# Mutating a minibinder against a Sel1 repeat protein

The target was a Sel1 repeat family protein from Morganellaceae.

Target sequence: MKNRWIKIIFFSTAIMLSGNTMADILVPDKVYSHDPDFLASSNIKMPNTKDEFYSLIKLADDGNSEANWMVSVIYQQSGNNVEAEKYYQRSIDRQDDYMGPSAVNLGYMYDKNNNIKKAMELFHQAGDAGYYGGYQAVGTEYFLGRDIPLDFEKARFYYKKAAELGCYECQYYIDNWDEVVKLKMKDLKIEK

Starting binder sequence: MLEEILKELNEEEKKKFYKILKESKDNGELDGFFDRIFKRLIKLFPKKDKTLIFKIMYLIYER

Co-folded model of the target and the binder:
Amino acid sequence: MKNRWIKIIFFSTAIMLSGNTMADILVPDKVYSHDPDFLASSNIKMPNTKDEFYSLIKLADDGNSEANWMVSVIYQQSGNNVEAEKYYQRSIDRQDDYMGPSAVNLGYMYDKNNNIKKAMELFHQAGDAGYYGGYQAVGTEYFLGRDIPLDFEKARFYYKKAAELGCYECQYYIDNWDEVVKLKMKDLKIEK
Amino acid sequence: MLEEILKELNEEEKKKFYKILKESKDNGELDGFFDRIFKRLIKLFPKKDKTLIFKIMYLIYER
């Protein structure tokens, strides 16, 4: 077991030293947030080559918050969750302009890794910082009842908080709340 | 749920629906960018029953 880990570490190091290809990095067409206005003024070009990605990393490491956000998303899309978490957490720690969407994305990564408690903490932190995507995420978890107990009153409450911060979908749900709840209740009975 | 959604769409609408889902998946939007997806669906299906939009979002949440 211990020798197997040493072999894996050396193999990973050798690959890193021989260089990465863009085939190992999945760059999305766009870097999005729950609120597109966070991205509307981007002046940073999406990387098309390995060298461009490393230049973006250098910008992020030198304190550029937009570059840090882009690097976070690119690592996540590439399946490098260790690096993605590092860069998301940096945005959160700095409380920069991308803290909200970073906290939400990191929260969903924890949710996928069976840690709903940490996910909910991150969603709340994003909402408390003024990013509606955080409260939308909290409301959705209470509405689904998948990873936490279903609670329509709390779902409505957090959807309303998100709507007050600009969540269009949330406002739409609040305006049609009885219909939305009815659809959920019908779905819970689909086995009949 | 998916079958119910597809029954309400013609072939052109299905192509647009699948295109939005593929783009959203490729860009990582299915991992929490729900308001952005919702706005595109409302624009794509302006004449459809709002219950259809709710079913689509519910499917995306459950993925």

All structures and binding outcomes described here were predicted by computer, not measured.

## Design 1

Mutating binder aspartate 35 to asparagine, in helix 3, made predicted binding weaker. Neither version could be placed reliably on the target, so contacts offered no explanation. The starting sequence remained the working design.

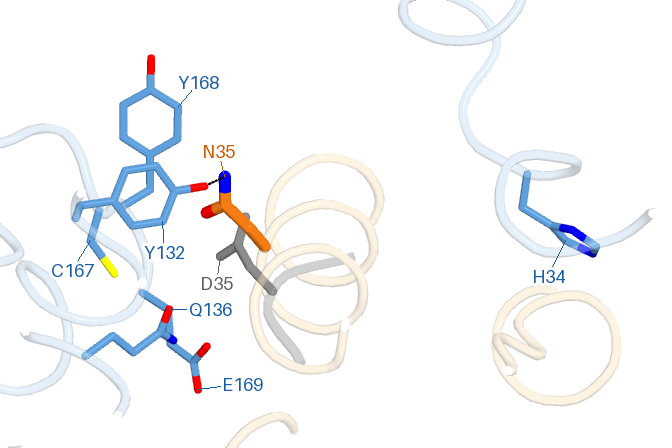
Aspartate 35 (gray) to asparagine (orange), with target Tyr132, Tyr168 and Glu169 in blue. Only one of the repeated predictions is pictured each time, with dashes for its possible hydrogen bonds; the text follows the consensus of the predictions, so the two can differ.

## Design 2

Aspartate 31 to glycine with leucine 41 to isoleucine was a predicted upgrade to binding. The binder now adopted a defined position, with the backbone of loop residue Gly31 hydrogen-bonded to target Asn105. Ile41, in helix 3, made no consistent target contact. Glycine may have let the loop fit closer, but neither mutation was tested alone. Both entered the working design.

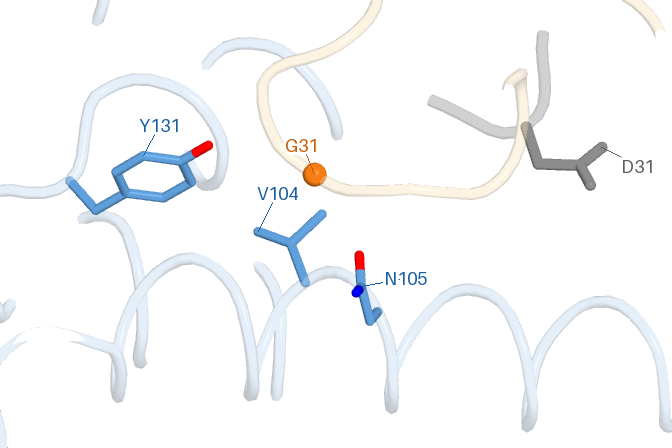
Aspartate 31 to glycine near target Asn105 and Tyr131, with the old binder superimposed on the new pose.

## Design 3

In the glutamate 29 to tyrosine variant, predicted recognition of the target was about the same. This loop position exchanged a salt bridge to target Lys112 for contact with Tyr108, perhaps an even trade. The working design kept glutamate.

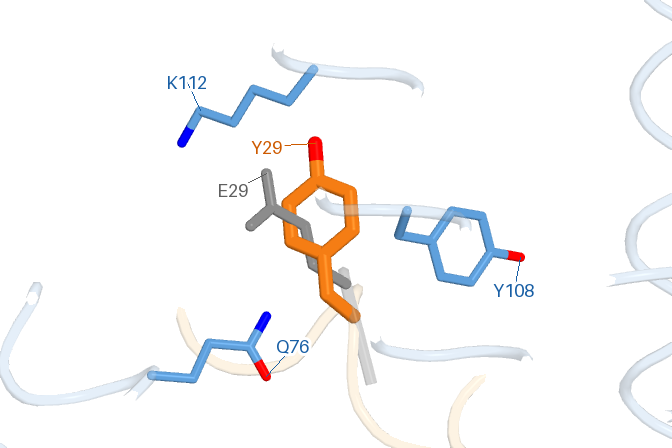
Glutamate 29 to tyrosine, with target Tyr108 and Lys112.

## Design 4

Glutamate 23 to serine with phenylalanine 54 to asparagine made predicted binding far weaker. Glu23, in helix 2, had touched target His34, while Phe54, in helix 4, had lain against target residues including Tyr172, Tyr173 and Val180. The variant had no reliable placement, plausibly for want of that aromatic ring, and was discarded.

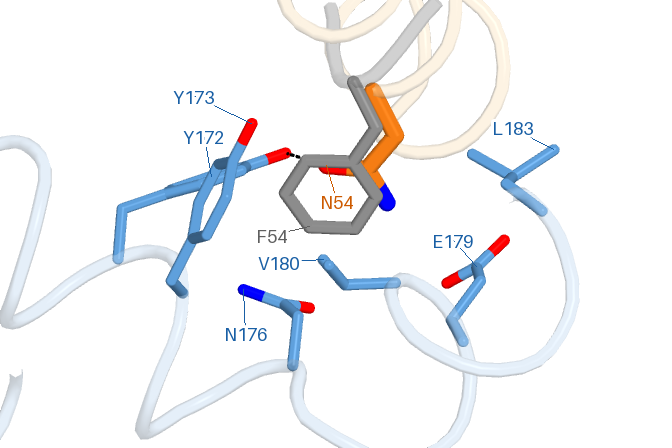
Phenylalanine 54 to asparagine, with target Tyr172, Tyr173 and Val180.

## Design 5

Methionine 57 to phenylalanine was a downgrade to modelled binding. The helix 4 methionine had only grazed target Glu169 and Tyr173, yet replacing it left the binder's position uncertain. A rigid ring may not have fitted there, and methionine stayed.

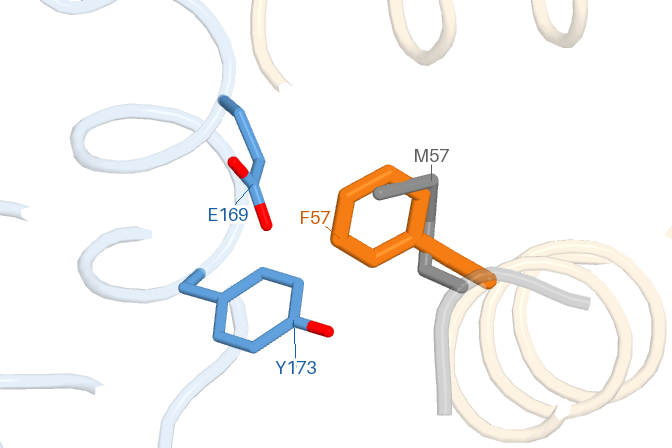
Methionine 57 to phenylalanine, with target Glu169 and Tyr173.

## Design 6

In the tyrosine 61 to lysine variant, predicted recognition was far better. Lysine preserved this helix 4 position's contacts with target Thr140, Leu144 and Arg146, added a hydrogen bond to Tyr159, and replaced a hydrogen bond to Glu169 with a salt bridge.

Binder Asp35 also ceased to make an unfavorable like-charge contact with target Glu169, suggesting that a positive charge suited this acidic neighborhood. Lys61 joined the working design.

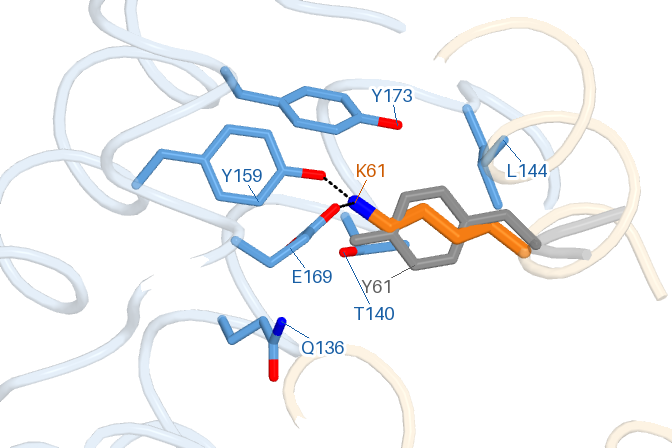
Tyrosine 61 to lysine, with target Thr140, Leu144, Tyr159 and Glu169.

## Design 7

Glutamate 29 to tyrosine, now alongside Lys61, made predicted binding essentially no different. Tyrosine retained glutamate's contact with target Tyr108 but lost the salt bridge to Lys112, which thus appeared dispensable. The mutation was not kept.

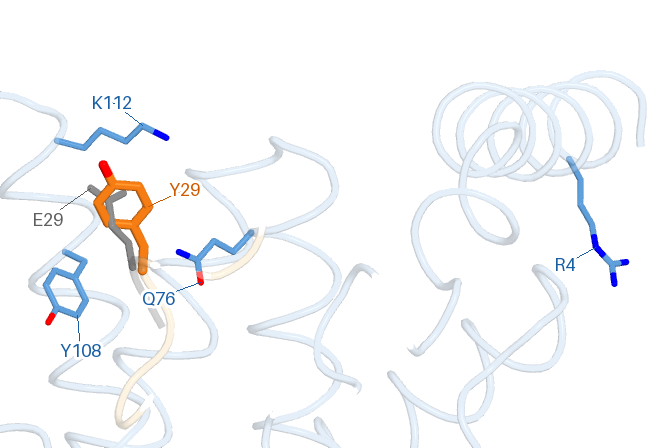
Glutamate 29 to tyrosine, with target Gln76, Tyr108 and Lys112.

## Design 8

Glutamate 23 to methionine with lysine 61 to phenylalanine was a large predicted downgrade. Met23 met target Asp35, whereas glutamate had brushed His34. Phe61 still rested against target Thr140 and Leu144 but could neither hydrogen-bond to Tyr159 nor pair with the charge of Glu169, the likelier cause of the decline. Both were dropped.

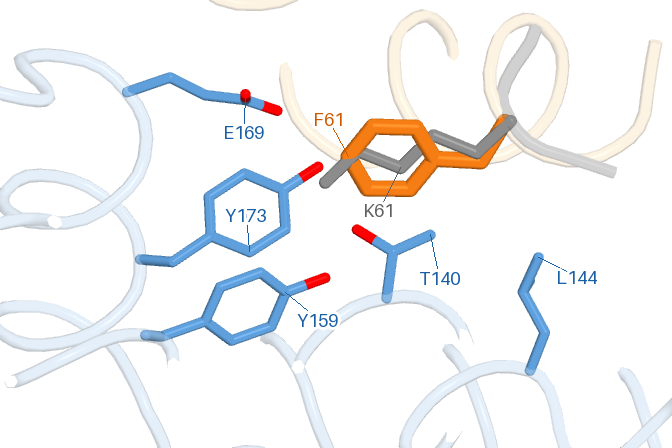
Lysine 61 to phenylalanine, with target Leu144, Tyr159 and Glu169.

## Design 9

With lysine 50 to arginine and tyrosine 58 to glutamate, both in helix 4, predicted recognition was far poorer. Lys50 had hydrogen-bonded to target Asn176. Tyr58 had covered target Phe143 and Leu144 and hydrogen-bonded to Lys184 and Asp187. Glutamate probably suited that partly hydrophobic, partly acidic site badly. The variant lacked a dependable placement and was set aside.

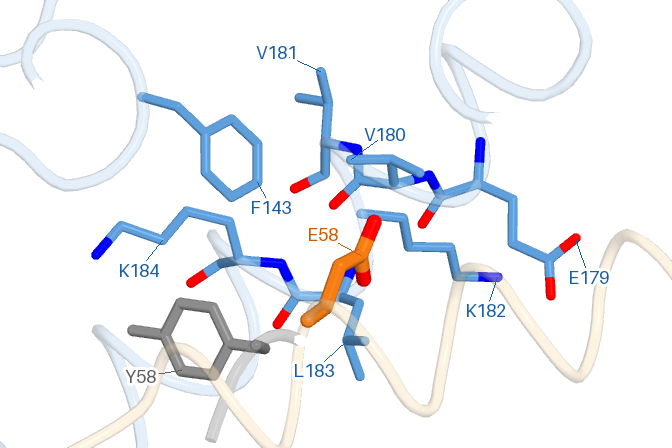
Tyrosine 58 to glutamate near target Phe143 and Lys184, with the variant superimposed on the earlier pose.

## Design 10

Glutamate 29 to tyrosine with phenylalanine 33 to tyrosine made predicted binding stronger. Tyr29 again kept target Tyr108 and gave up Lys112. In helix 3, Phe33 had lacked a lasting target contact, but Tyr33 reached target His34 and Asp35. Binder Glu23, Asn27 and Arg40 also gained contacts with that histidine.

Because Tyr29 alone had been neutral, the gain probably required Tyr33, whose hydroxyl may have suited this polar target loop. Both mutations entered the working design.

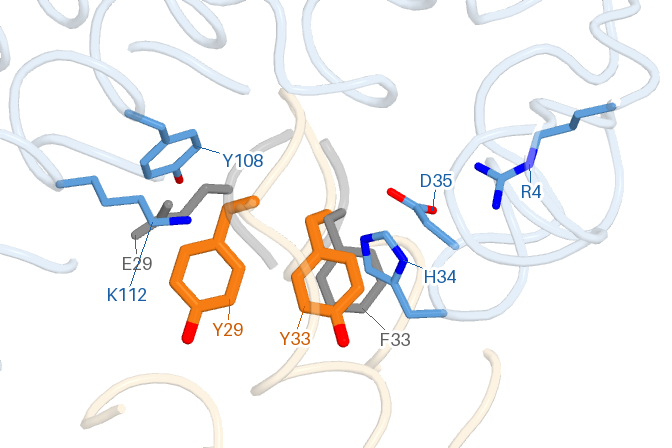
Glutamate 29 and phenylalanine 33 to tyrosines, with target His34, Asp35 and Tyr108.

## Design 11

Aspartate 35 to asparagine with glutamate 62 to serine was a downgrade to computed binding. Asn35 preserved hydrogen bonds to the target backbone at Tyr168 and Glu169 and added one to Tyr132. Ser62, in helix 4, removed a like-charge pairing with target Asp187 but lost the backbone hydrogen bond to Arg146. These mixed changes identified no clear cause, and neither mutation was kept.

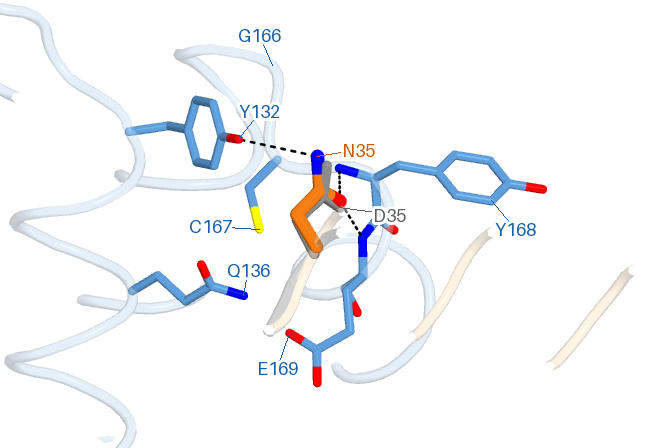
Aspartate 35 to asparagine, with target Tyr132, Tyr168 and Glu169.

## Design 12

With methionine 1 to tyrosine and tyrosine 33 to arginine, predicted recognition was far poorer. The terminal Tyr1 kept contact with target Asp187 and added a hydrogen bond to the Leu183 backbone. Arg33, however, left target His34 and Asp35 for Tyr108, and binder Glu23 and Asn27 lost the histidine too. Releasing that loop probably outweighed any gain, and both mutations were dropped.

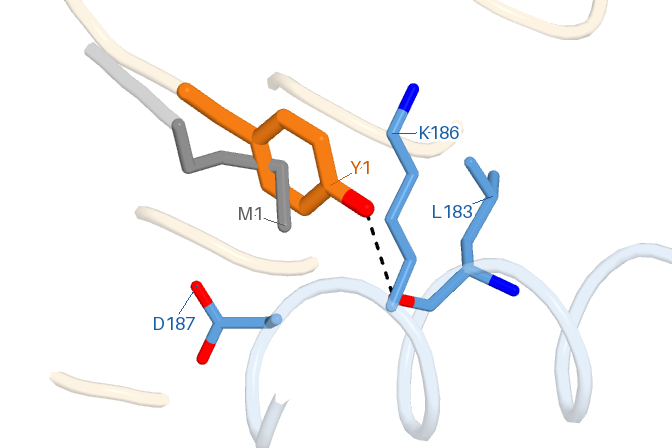
Methionine 1 to tyrosine, with target Leu183, Lys186 and Asp187.

## Design 13

Binder phenylalanine 38 to tyrosine, in helix 3, made predicted binding weaker. Either ring lay against target Tyr168, Glu169 and Tyr172, so local contacts did not explain the result, although contacts along binder helix 4 shifted. Phenylalanine stayed.

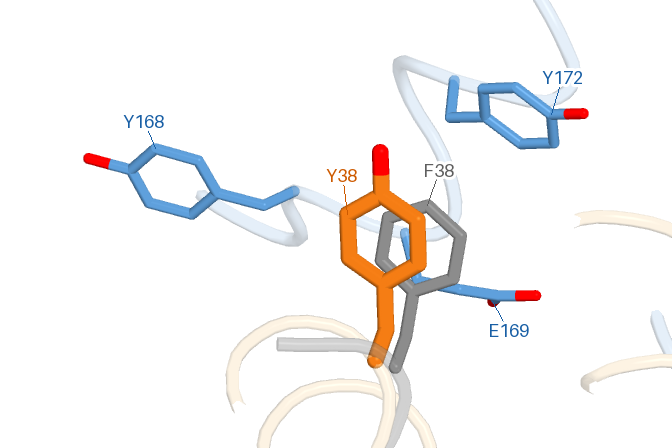
Phenylalanine 38 to tyrosine, with target Tyr168, Glu169 and Tyr172.

## Design 14

Isoleucine 42 to glutamate, also in helix 3, was a predicted downgrade. Glutamate hydrogen-bonded to target Tyr168, which isoleucine had scarcely reached, but binder Tyr33 and Arg40 lost target His34. The new bond apparently failed to compensate, and isoleucine was retained.

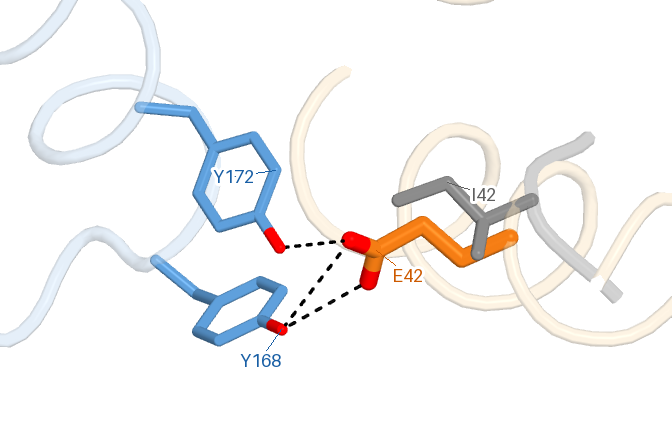
Isoleucine 42 to glutamate, with target Tyr168 and Tyr172.

## Design 15

With tyrosine 29 to histidine and glutamate 62 to threonine, modelled recognition was poorer. The positions kept their respective contacts with target Tyr108 and Arg146, and the like-charge pairing with Asp187 disappeared. The cost may have been indirect, since binder Met1, Leu30 and Tyr33 lost contacts. The working design was unchanged.

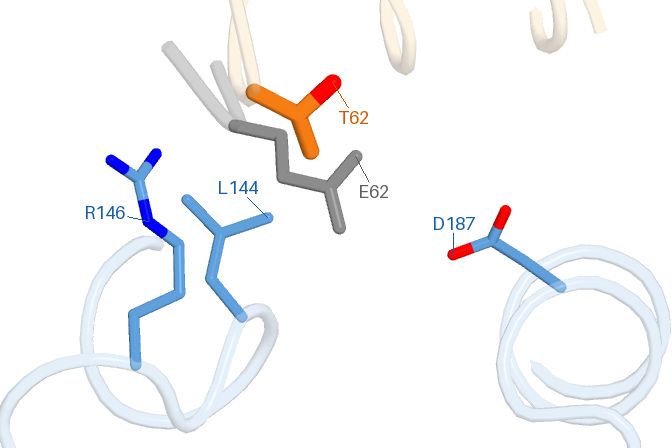
Glutamate 62 to threonine, with target Leu144, Arg146 and Asp187.

## Design 16

Binder phenylalanine 38 to methionine with lysine 55 to histidine made predicted binding weaker. Met38 kept the ring's partners and added target Tyr173, while His55, in helix 4, touched target Leu183 as lysine had. Binder Asp35 lost target Cys167 and binder Lys50 lost target Tyr172, but the mutated positions gave no clear explanation. Neither mutation was adopted.

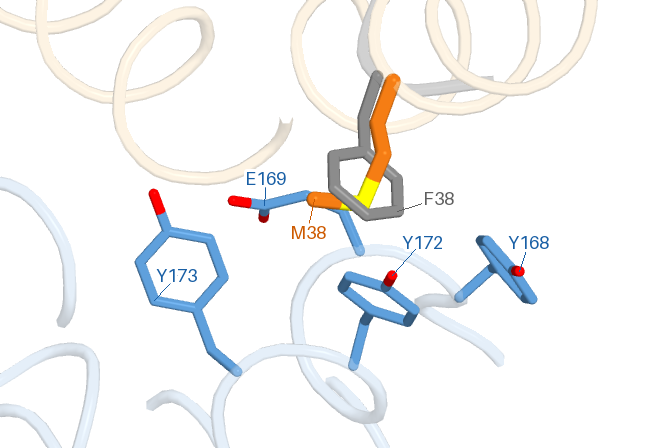
Phenylalanine 38 to methionine, with target Tyr168, Tyr172 and Tyr173.

## Design 17

Arginine 40 to tyrosine with lysine 61 to valine was a large downgrade to predicted binding. Tyr40, in helix 3, lost arginine's hydrogen bond to the target His34 backbone. Val61 touched only target Leu144, giving up Thr140, Tyr159 and the Glu169 salt bridge. Binder Asp35 again faced that glutamate's like charge, supporting a charge-balancing role for lysine. Both mutations were rejected.

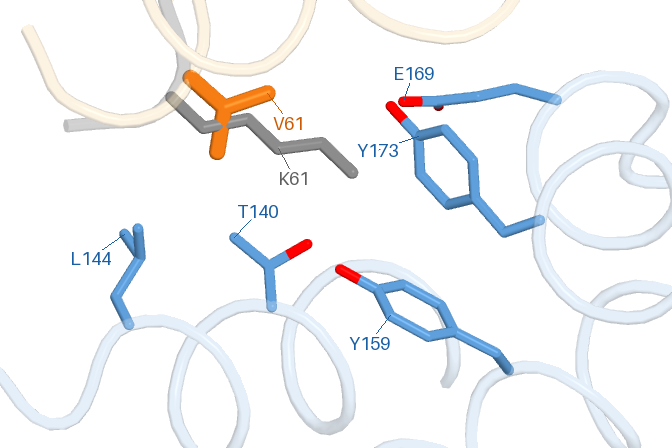
Lysine 61 to valine, with target Leu144, Tyr159 and Glu169.

## Design 18

With phenylalanine 34 to methionine and threonine 51 to valine, predicted recognition was poorer. In helix 3, Met34 only skimmed target Gln136, against which the ring had rested. In helix 4, Val51 lacked the hydroxyl for threonine's hydrogen bond to target Glu179. Either loss could have mattered, and neither mutation was kept.

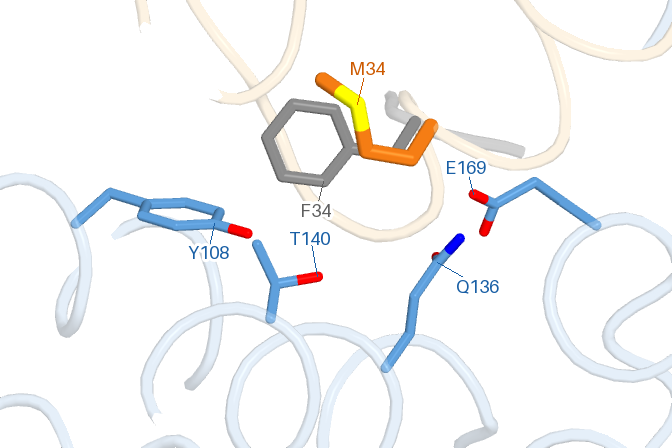
Phenylalanine 34 to methionine, with target Gln136 and Glu169.

## The final design and the target's preferences

Design 10 was the best overall, with a confidently modelled interface and far better predicted binding than the start. It carried the new residues Tyr29, Gly31, Tyr33, Ile41 and Lys61.

Final sequence: MLEEILKELNEEEKKKFYKILKESKDNGYLGGYFDRIFKRIIKLFPKKDKTLIFKIMYLIKER

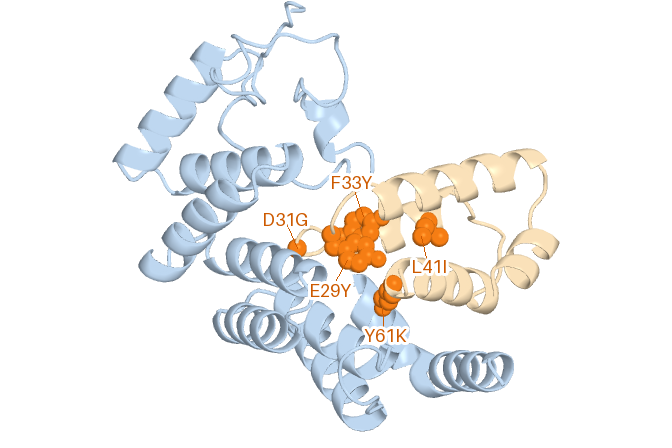
The final complex, with the target pale blue, the binder pale orange and side chains differing from the start as orange spheres.

The predictions most clearly favored lysine at binder position 61, long enough to lie along target Thr140 and Leu144 and charged to pair with Glu169. Paired mutations suggested that helix 4 also needed aromatic residues: Phe54 against target Tyr172 and Tyr173, and Tyr58 against target Phe143 and Leu144. Elsewhere, the favored binder had glycine at 31 beside target Asn105, tyrosine at 33 beside target His34, phenylalanine at 38 against target Tyr168 and Tyr172, and aspartate rather than asparagine at 35. Position 29 accepted glutamate or tyrosine.

The predictions disfavored uncharged residues at 61, phenylalanine at 57, tyrosine at 38 and glutamate at 42, as well as variants that replaced the helix 4 rings at 54 or 58 with polar side chains or loosened the hold on target His34.